The target is a bacterial acylphosphatase: MEMYQSHLIVSGRVQGVFYRASCQDVAVKYGLNGWVKNLSTGDVEVLVQGEKEQIEKLIEWCKKGPPNAKVSDVKIEWQEMSEEINGFSVR

The starting binder is a nanobody, numbered sequentially rather than by an antibody scheme: QVQLVESGGGLVQAGDSLRLSCAASGRKVIFLIMGWFRQAPGKERERVASIRSANGSTDYADSVKGRFTISRDNAKRTLYLQMNTLKPEDTAVYYCAAEDYYNNEYWGQGTQVTVSS

Co-folded model of the target and the binder:
């Protein structure tokens, strides 16, 4: 089983809409590890580790976000695995 | 510090109604969004409903649309969830959550709702 890592920057009206909590729920549903946090720029940053197909499902969700979000862009950077993260946290 | 405290949970029969309350206490911060989440035994946490402070817009999970109503009382700094036509599958611990002006996230301790058939 090969593990992948992706780094996402989500832009738009994505803070103050429960984006982080909703992202965590989706990541846990797909068995993904990593974290999600708000940036001072107004963007949301995600680091996610897991099976590639499941990461791709999270990415597709990130393009929509929770119902009150208005996502304008998701910048995706696939990376080499860093240190393995246990669980998916909100930072 | 800010605390969210849920109340109003309990044991009811299918078809009954319950109203959950979530009181905010401690330091007075502006919440941008408030909501209810739930987690049943052996299941993943799910969003139930949310309400935005600025325009009062609401959103509901498909499983509760038409049965649950989220509302707030600004004077009392209290969030409500009116749950009508309860079903056994609504059995869960219900959590109040909020995000403030600085994007801090707050969670209550949860209140148990059990719906017997």

The site centers on a target loop running through Gly16, Val17 and Phe18, and on the following helix, which carries Arg20, Ala21, Gln24 and Asp25. A second loop supplies Pro67 and Asn68, and strands supply Asn38 and Val90. The nanobody meets this surface with its three CDR loops and its framework.

None of these binders has been made or tested; every structure and binding effect is a prediction. Each variant is built on the running best and compared with it.

## Arg52Leu and Ser53Ala

Do Arg52Leu and Ser53Ala, in CDR2, leave the nanobody binding better or worse? Far better, by prediction, and this becomes the running best.

Arg52 hydrogen-bonds to the backbone of the target's Gly16 and rests on Asn68, but its positive charge lies near the target's Arg13. Leucine gives up the bond and keeps the Asn68 contact. Relief of charge repulsion is a plausible explanation, although Ser53Ala, which has no steady target contact, may contribute.

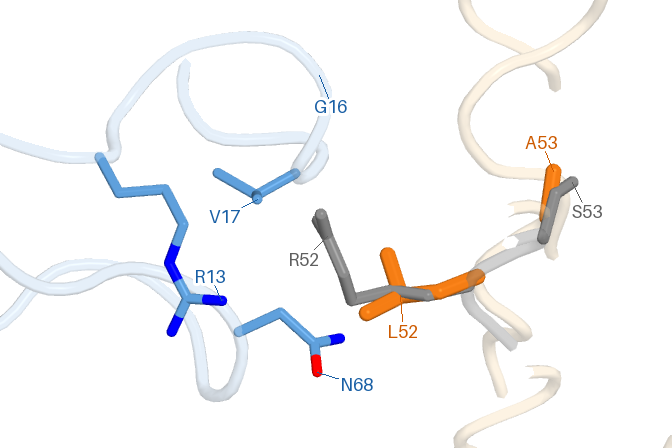
Arg52Leu and Ser53Ala near target Arg13, Gly16, Val17 and Asn68, with old side chains gray, new ones orange and target residues blue. Only one of the repeated predictions is pictured each time, with dashes for its possible hydrogen bonds; the text follows the consensus of the predictions, so the two can differ.

## Asp59Glu, Ala97Leu and Glu105Gln

Before anyone orders Asp59Glu in CDR2 with Ala97Leu and Glu105Gln in CDR3, tell me: do they hurt? Yes, predicted binding suffers, so we drop them.

Glu59 reaches the target's Asn68 as well as Pro67, Leu97 stays on Phe18, and Gln105 meets Val90. The binder's Glu99 gains a salt bridge to Arg20 but loses its Gly16 hydrogen bond, while Ser50 and Leu52 lose Asn68. The longer side chains may be displacing their neighbors.

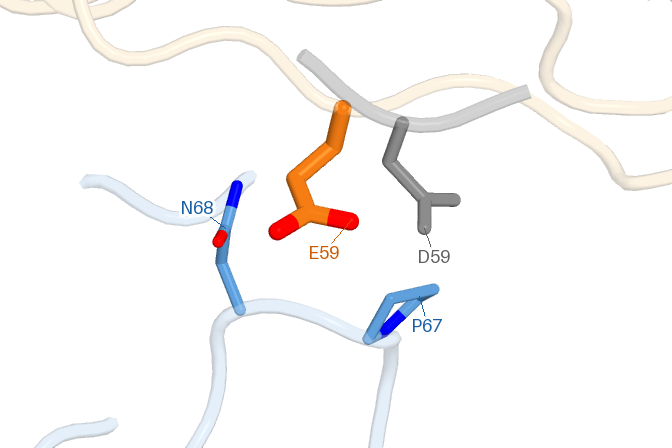
Asp59Glu beside target Pro67 and Asn68.

## Ile33Pro and Glu105Asp

Do Ile33Pro in CDR1 and Glu105Asp reduce affinity? No, predicted affinity seems steady, and the running best stays.

Pro33 keeps the target's Gly16 and Phe18 but loses Val17, which the binder's Leu52 picks up. Asp105 forms a salt bridge with Arg20, which glutamate only grazed. The binder's hydrogen bond to Asn68 passes from Ser50 to Asp59, and its bond to Asn38 disappears. Gains and losses appear to cancel.

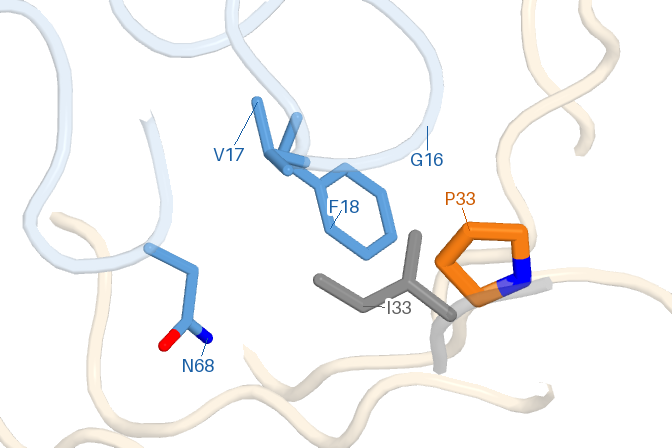
Ile33Pro with target Gly16, Val17, Phe18 and Asn68.

## Ser50Arg, Asp59Pro and Ala97Ile

Do Ser50Arg and Asp59Pro in CDR2, together with Ala97Ile, improve binding? No, the prediction is far worse, and we discard them.

No reliable complex emerges, so we must reason from the old contacts. Ser50 and Ala97 both lie against the target's Phe18, and larger residues could crowd that ring. Proline may also distort the backbone facing the target's Pro67.

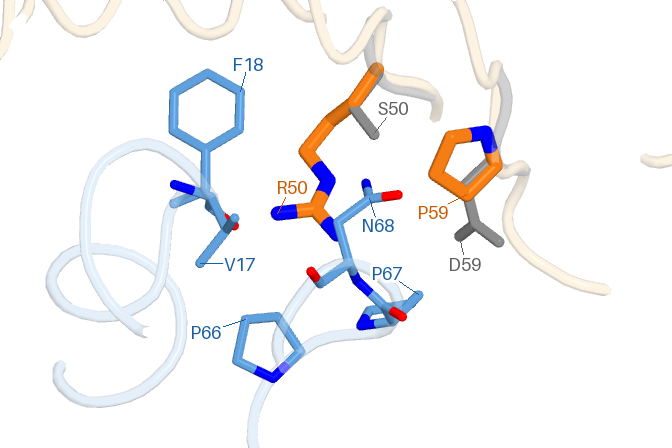
Ser50Arg and Asp59Pro laid onto the earlier pose, near target Phe18, Pro67 and Asn68.

## Ser57Thr and Glu99Ala

Should we consider Ser57Thr in CDR2 with Glu99Ala in CDR3 a downgrade? Yes, a large predicted one, which we leave behind.

The model cannot place this variant with confidence. Ser57 has no steady target contact, whereas Glu99 hydrogen-bonds to the backbone of the target's Gly16 and Phe18. Alanine's methyl group cannot accept those bonds, making it the likelier cause.

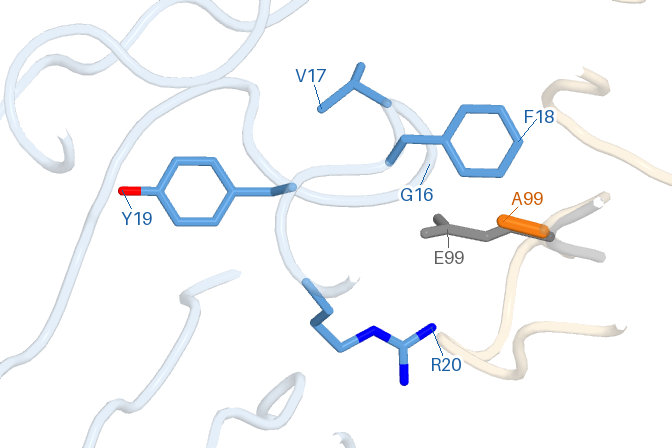
Glu99Ala laid onto the earlier pose, beside the target's Gly16 to Arg20.

## Asn103Gly and Glu105Leu

With Asn103Gly and Glu105Leu, both in CDR3, does the nanobody hold the target more tightly or more loosely than the running best? More tightly, the model predicts, and both mutations are carried forward.

Gly103 loses asparagine's contacts with the target's Asn38 but keeps the backbone hydrogen bond to Arg20, which needs no side chain. Leu105 settles against Phe18, Ala21 and Val90, a nonpolar patch that should suit it better than a charged residue. The binder's Glu99 also gains a salt bridge to Arg20. We cannot divide the credit between the mutations.

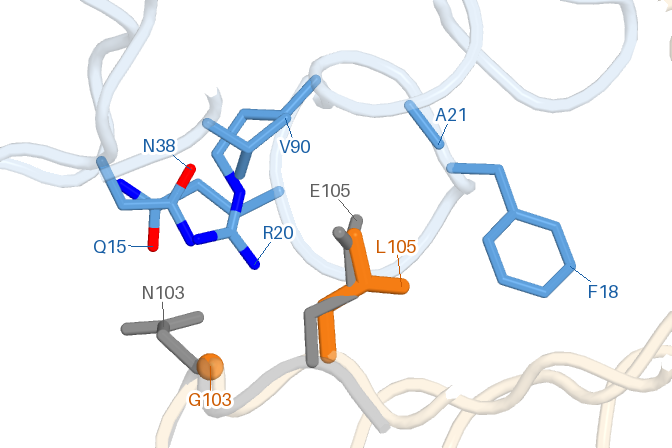
Glu105Leu and Asn103Gly with target Phe18, Arg20, Ala21, Asn38 and Val90.

## Ser50Val and Leu105Ile

Would Ser50Val and Leu105Ile hurt binding? Yes, predicted binding suffers badly, and neither is kept.

Val50 still touches the target's Phe18 but cannot hydrogen-bond to Asn68. Ile105 leaves the nonpolar patch for Arg20, and the binder's framework Trp107 loses Ala21. Isoleucine branches closer to the backbone than leucine, so shape may matter as much as hydrophobicity.

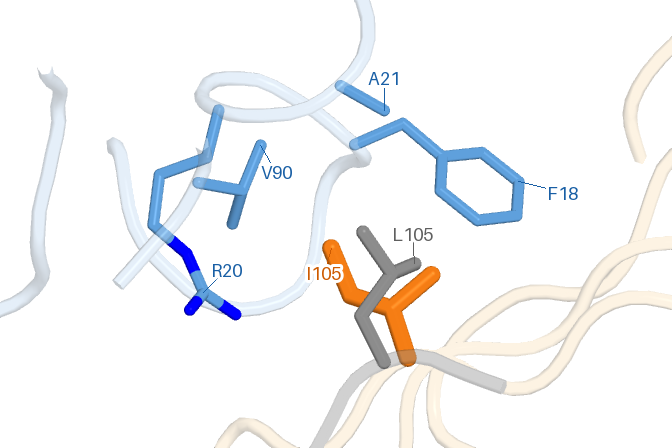
Leu105Ile with target Phe18, Arg20, Ala21 and Val90.

## Gly35Gln and Ser50Gly

Do Gly35Gln in CDR1 and Ser50Gly lower affinity? Yes, predicted affinity falls sharply, so the running best stands.

No dependable pose is found. Gly35 only brushes the target's Phe18, and glutamine may not fit there. Glycine at 50 meanwhile removes a side chain that touched both Phe18 and Asn68.

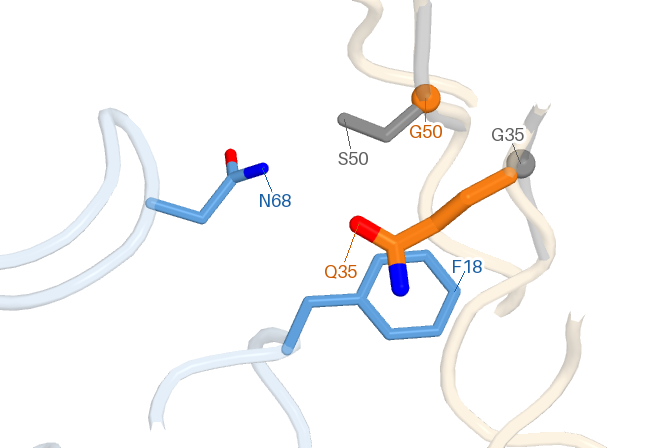
Ser50Gly and Gly35Gln laid onto the earlier pose, near target Phe18 and Asn68.

## Glu99Ile and Leu105Phe

Is binding improved by Glu99Ile and Leu105Phe in CDR3? No, it is predicted to be much worse, and we set them aside.

The complex becomes uncertain. Glu99 now bonds to the backbone of the target's Gly16, Val17 and Phe18 and pairs with Arg20; isoleucine can do neither. Phenylalanine may also overfill the space leucine occupies.

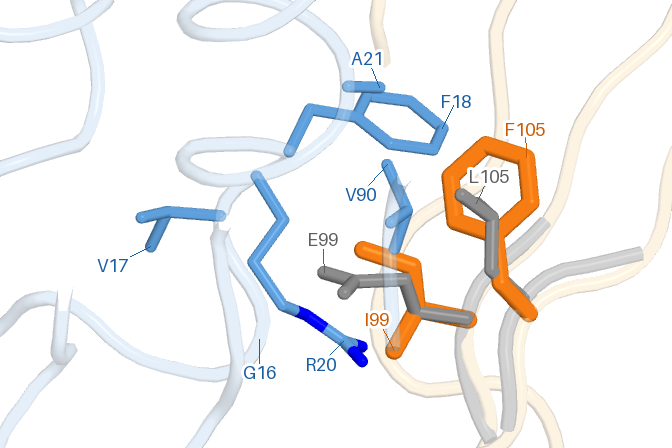
Glu99Ile and Leu105Phe laid onto the earlier pose, near target Gly16 to Phe18, Arg20, Ala21 and Val90.

## Leu52Ser and Glu99Val

Is the variant with Leu52Ser and Glu99Val a step down? Yes, a steep one in the prediction, and it goes no further.

Again there is no trustworthy pose. Serine offers the target's Asn68 less surface than leucine does, and valine would leave the backbone NH groups of the Gly16 loop without their carboxylate partner.

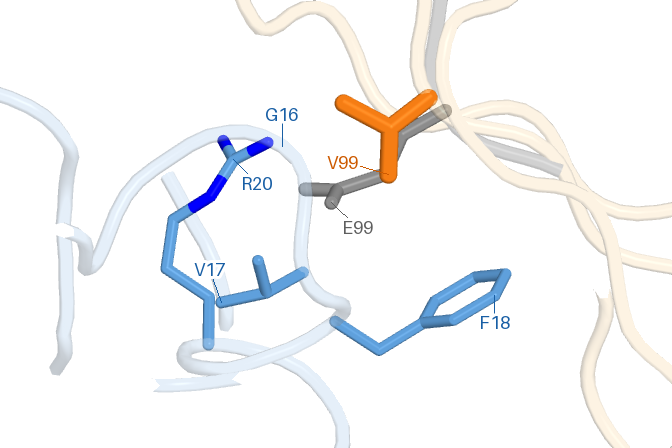
Glu99Val with target Gly16, Val17, Phe18 and Arg20.

## Met34Leu and Leu105Trp

Better or worse with Met34Leu in CDR1 and Leu105Trp? Far worse, as computed, so both are dropped.

The model finds no convincing placement. Met34 hardly reaches the target's Phe18, though replacing it could alter the nanobody's own packing. Tryptophan's double ring may be too large for the patch formed by Phe18, Ala21 and Val90.

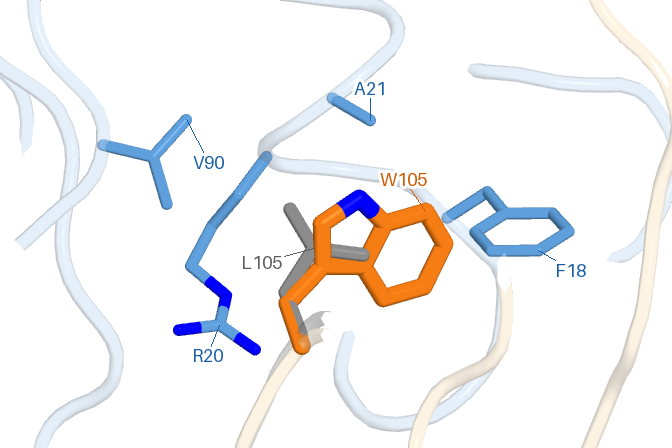
Leu105Trp laid onto the earlier pose, with target Phe18, Arg20, Ala21 and Val90.

## Glu99Phe and Gly103His

Before Glu99Phe and Gly103His go on an order sheet, do they hurt? Yes, predicted binding suffers greatly, and we keep neither.

With no credible complex, we can only infer why. Phenylalanine puts a nonpolar ring where the target offers hydrogen-bond donors and a positive charge. Histidine could in principle keep the backbone bond to Arg20, so position 99 is the stronger suspect.

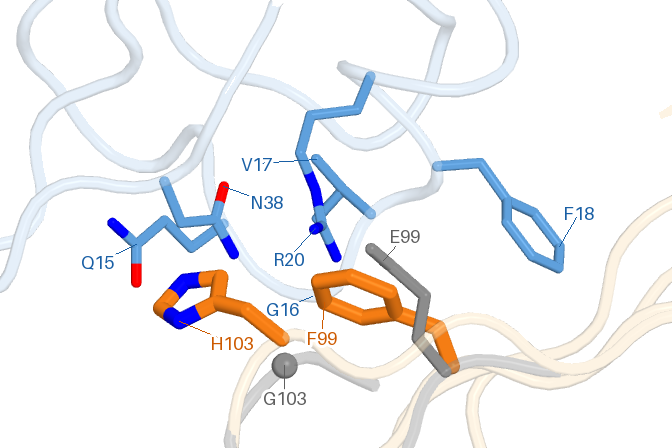
Glu99Phe and Gly103His laid onto the earlier pose, near target Gly16 to Phe18, Arg20 and Asn38.

## Asp59Trp and Leu105Val

Do Asp59Trp and Leu105Val reduce affinity? Yes, the expected drop is large, and the running best is unchanged.

Trp59 rests on the target's Pro67, as aspartate did. The short Val105 loses the nonpolar patch and only skims Arg20. The binder's framework Arg47 gains Val17 and Phe18, but Ser50 loses Phe18 and Trp107 loses Ala21. This echoes Ile105, again suggesting that early branching fits poorly.

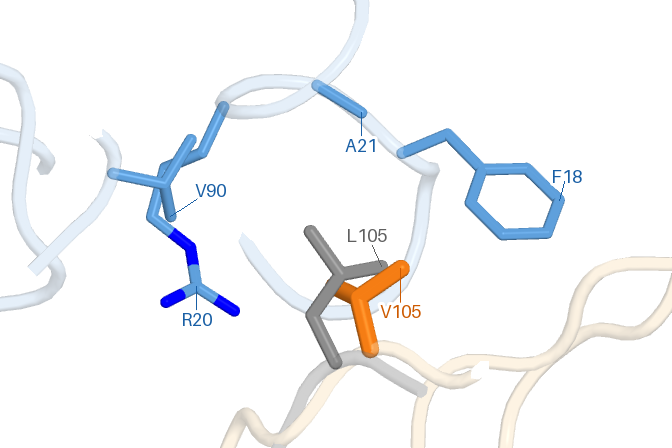
Leu105Val with target Phe18, Arg20, Ala21 and Val90.

## Glu99Arg and Leu105Val

Does Glu99Arg with Leu105Val improve binding? No, predicted binding is far worse, and the pair is discarded.

Val105 still allowed a pose alongside Trp59, but here none is reliable. Arginine reverses the charge facing the target's Arg20 and presents hydrogen-bond donors to a loop that needs an acceptor, which plausibly deepens the damage.

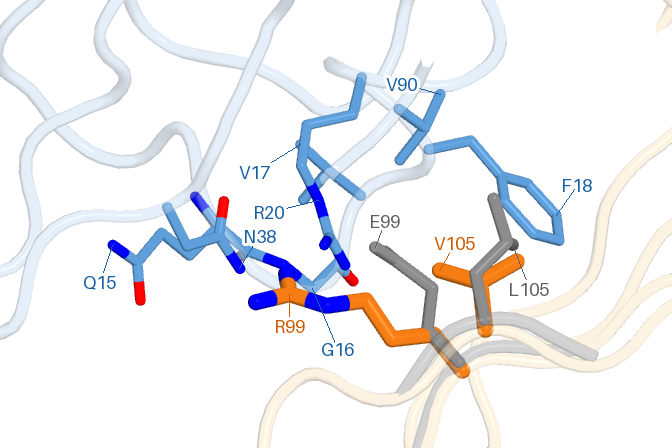
Glu99Arg and Leu105Val laid onto the earlier pose, near target Gly16 to Phe18, Arg20 and Val90.

## Ile33Gly and Ala54Ser

Should Ile33Gly with Ala54Ser, in CDR2, count as a downgrade? Yes, a large one by prediction, so we pass over it.

Position 54 has no steady target contact either way. Ile33 covers the target's Val17 and Phe18, whereas glycine scarcely meets the loop. Binder Arg45 and Trp107 also lose packing against Asp25 and Ala21. Since the proline variant held level, some nonpolar bulk at 33 seems important.

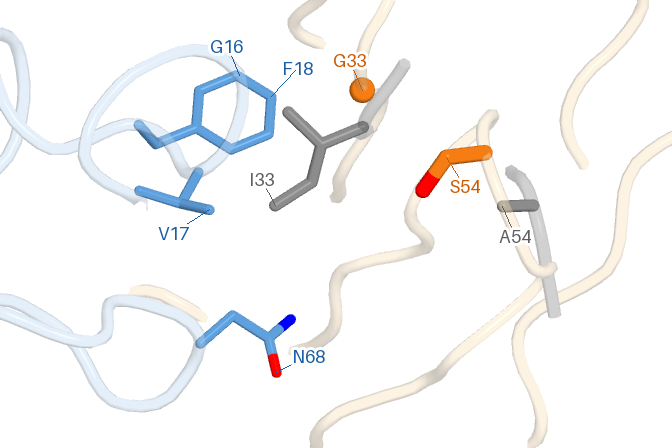
Ile33Gly and Ala54Ser with target Gly16, Val17, Phe18 and Asn68.

## Gly35Ile and Leu52Phe

Do Gly35Ile and Leu52Phe leave the nanobody binding better or worse? Much worse, the model predicts, and neither is retained.

The binder has no well-defined placement. Like glutamine, isoleucine at 35 adds bulk near the target's Phe18, where there may be no room. Phe52 might also crowd Asn68, and we cannot separate the two effects.

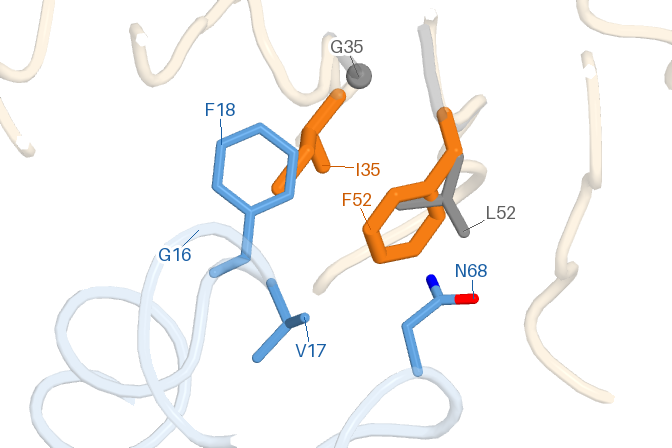
Leu52Phe and Gly35Ile laid onto the earlier pose, near target Gly16 to Phe18 and Asn68.

## Lys28Thr, Ser50Ala and Asn55Asp

Would Lys28Thr in CDR1, with Ser50Ala and Asn55Asp in CDR2, hurt binding? No, they are predicted to help, and all three enter the running best.

Ala50 stays on the target's Phe18 without serine's hydrogen bond to Asn68, so that bond appears dispensable. The binder's Arg47 gains packing on Phe18 and a bond to the Val17 backbone, while Glu99 loses some contact with Gly16. Alanine may be just the size for this spot. Positions 28 and 55 make no steady target contact, but their mutations make the binder more negative and could share the credit.

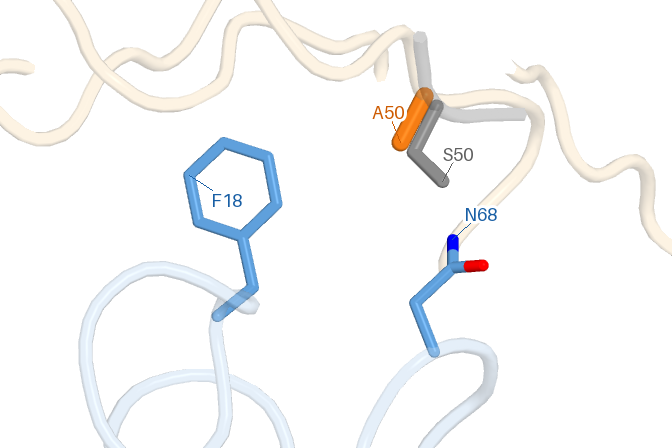
Ser50Ala with target Phe18 and Asn68.

## Ile30Arg and Glu99Leu

Do Ile30Arg in CDR1 and Glu99Leu weaken affinity? Yes, predicted affinity drops steeply, so we leave them out.

No pose can be trusted. Ile30 has no steady hold on the target, which points toward position 99. Leucine is near glutamate in size, yet cannot bond to the target's backbone or pair with Arg20.

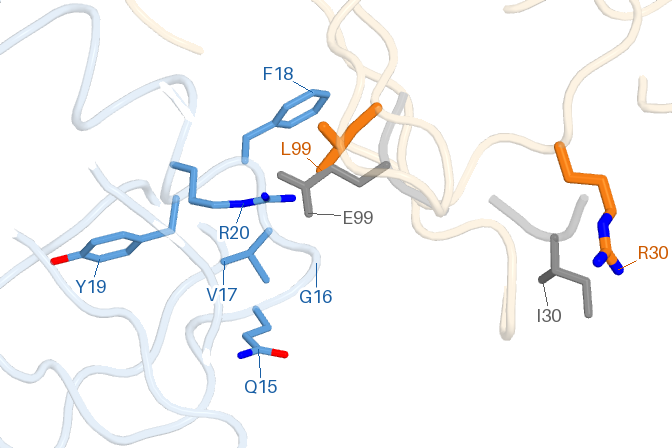
Glu99Leu and Ile30Arg near the target's Gln15 to Arg20.

## Leu52Tyr and Glu99Leu

Does Leu52Tyr with Glu99Leu improve binding? No, the prediction is far worse, and the running best remains.

The complex is again unresolved. Tyrosine may crowd the target's Asn68, but Leu99 has now fared badly with two different partners, strengthening the inference that the missing carboxylate is responsible.

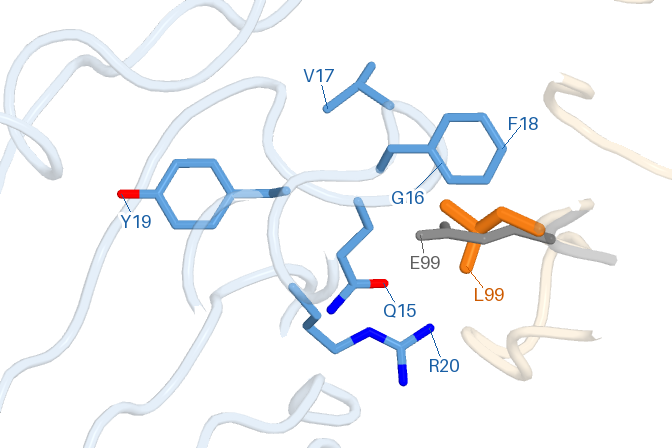
Glu99Leu laid onto the earlier pose, beside the target's Gln15 to Arg20.

## What the target wants

The best design overall carries Lys28Thr, Ser50Ala, Arg52Leu, Ser53Ala, Asn55Asp, Asn103Gly and Glu105Leu. It has a confidently modelled interface and is predicted to bind far better than the start.

Its sequence is: QVQLVESGGGLVQAGDSLRLSCAASGRTVIFLIMGWFRQAPGKERERVAAILAADGSTDYADSVKGRFTISRDNAKRTLYLQMNTLKPEDTAVYYCAAEDYYGNLYWGQGTQVTVSS

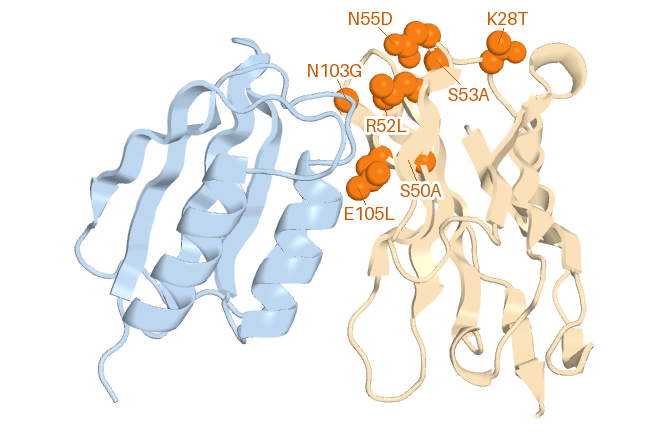
The final complex, with the target pale blue, the binder pale orange and side chains that differ from the start as orange spheres.

The predictions favor a close fit around the target's Phe18, with nonpolar bulk at binder position 33, glycine at 35 and alanine at 50 and 97. They favor leucine at 52, against Asn68 and with no positive charge near Arg13. They also favor leucine at 105, against Phe18 and Val90, where variants with early-branching or aromatic residues fare badly.

On the polar side, binder Glu99 bonds to the target's loop backbone and pairs with Arg20, and every variant replacing it loses a reliable pose. Glycine suffices at 103, whose backbone holds Arg20, and Asp59 meets Pro67 and Asn68. Framework Phe37, Arg45, Arg47 and Trp107 complete the interface, though none was varied.

Because mutations always come in groups, these preferences are inferences. The predictions favor keeping the carboxylate at 99, and avoiding both crowding Phe18 and leaving it uncovered.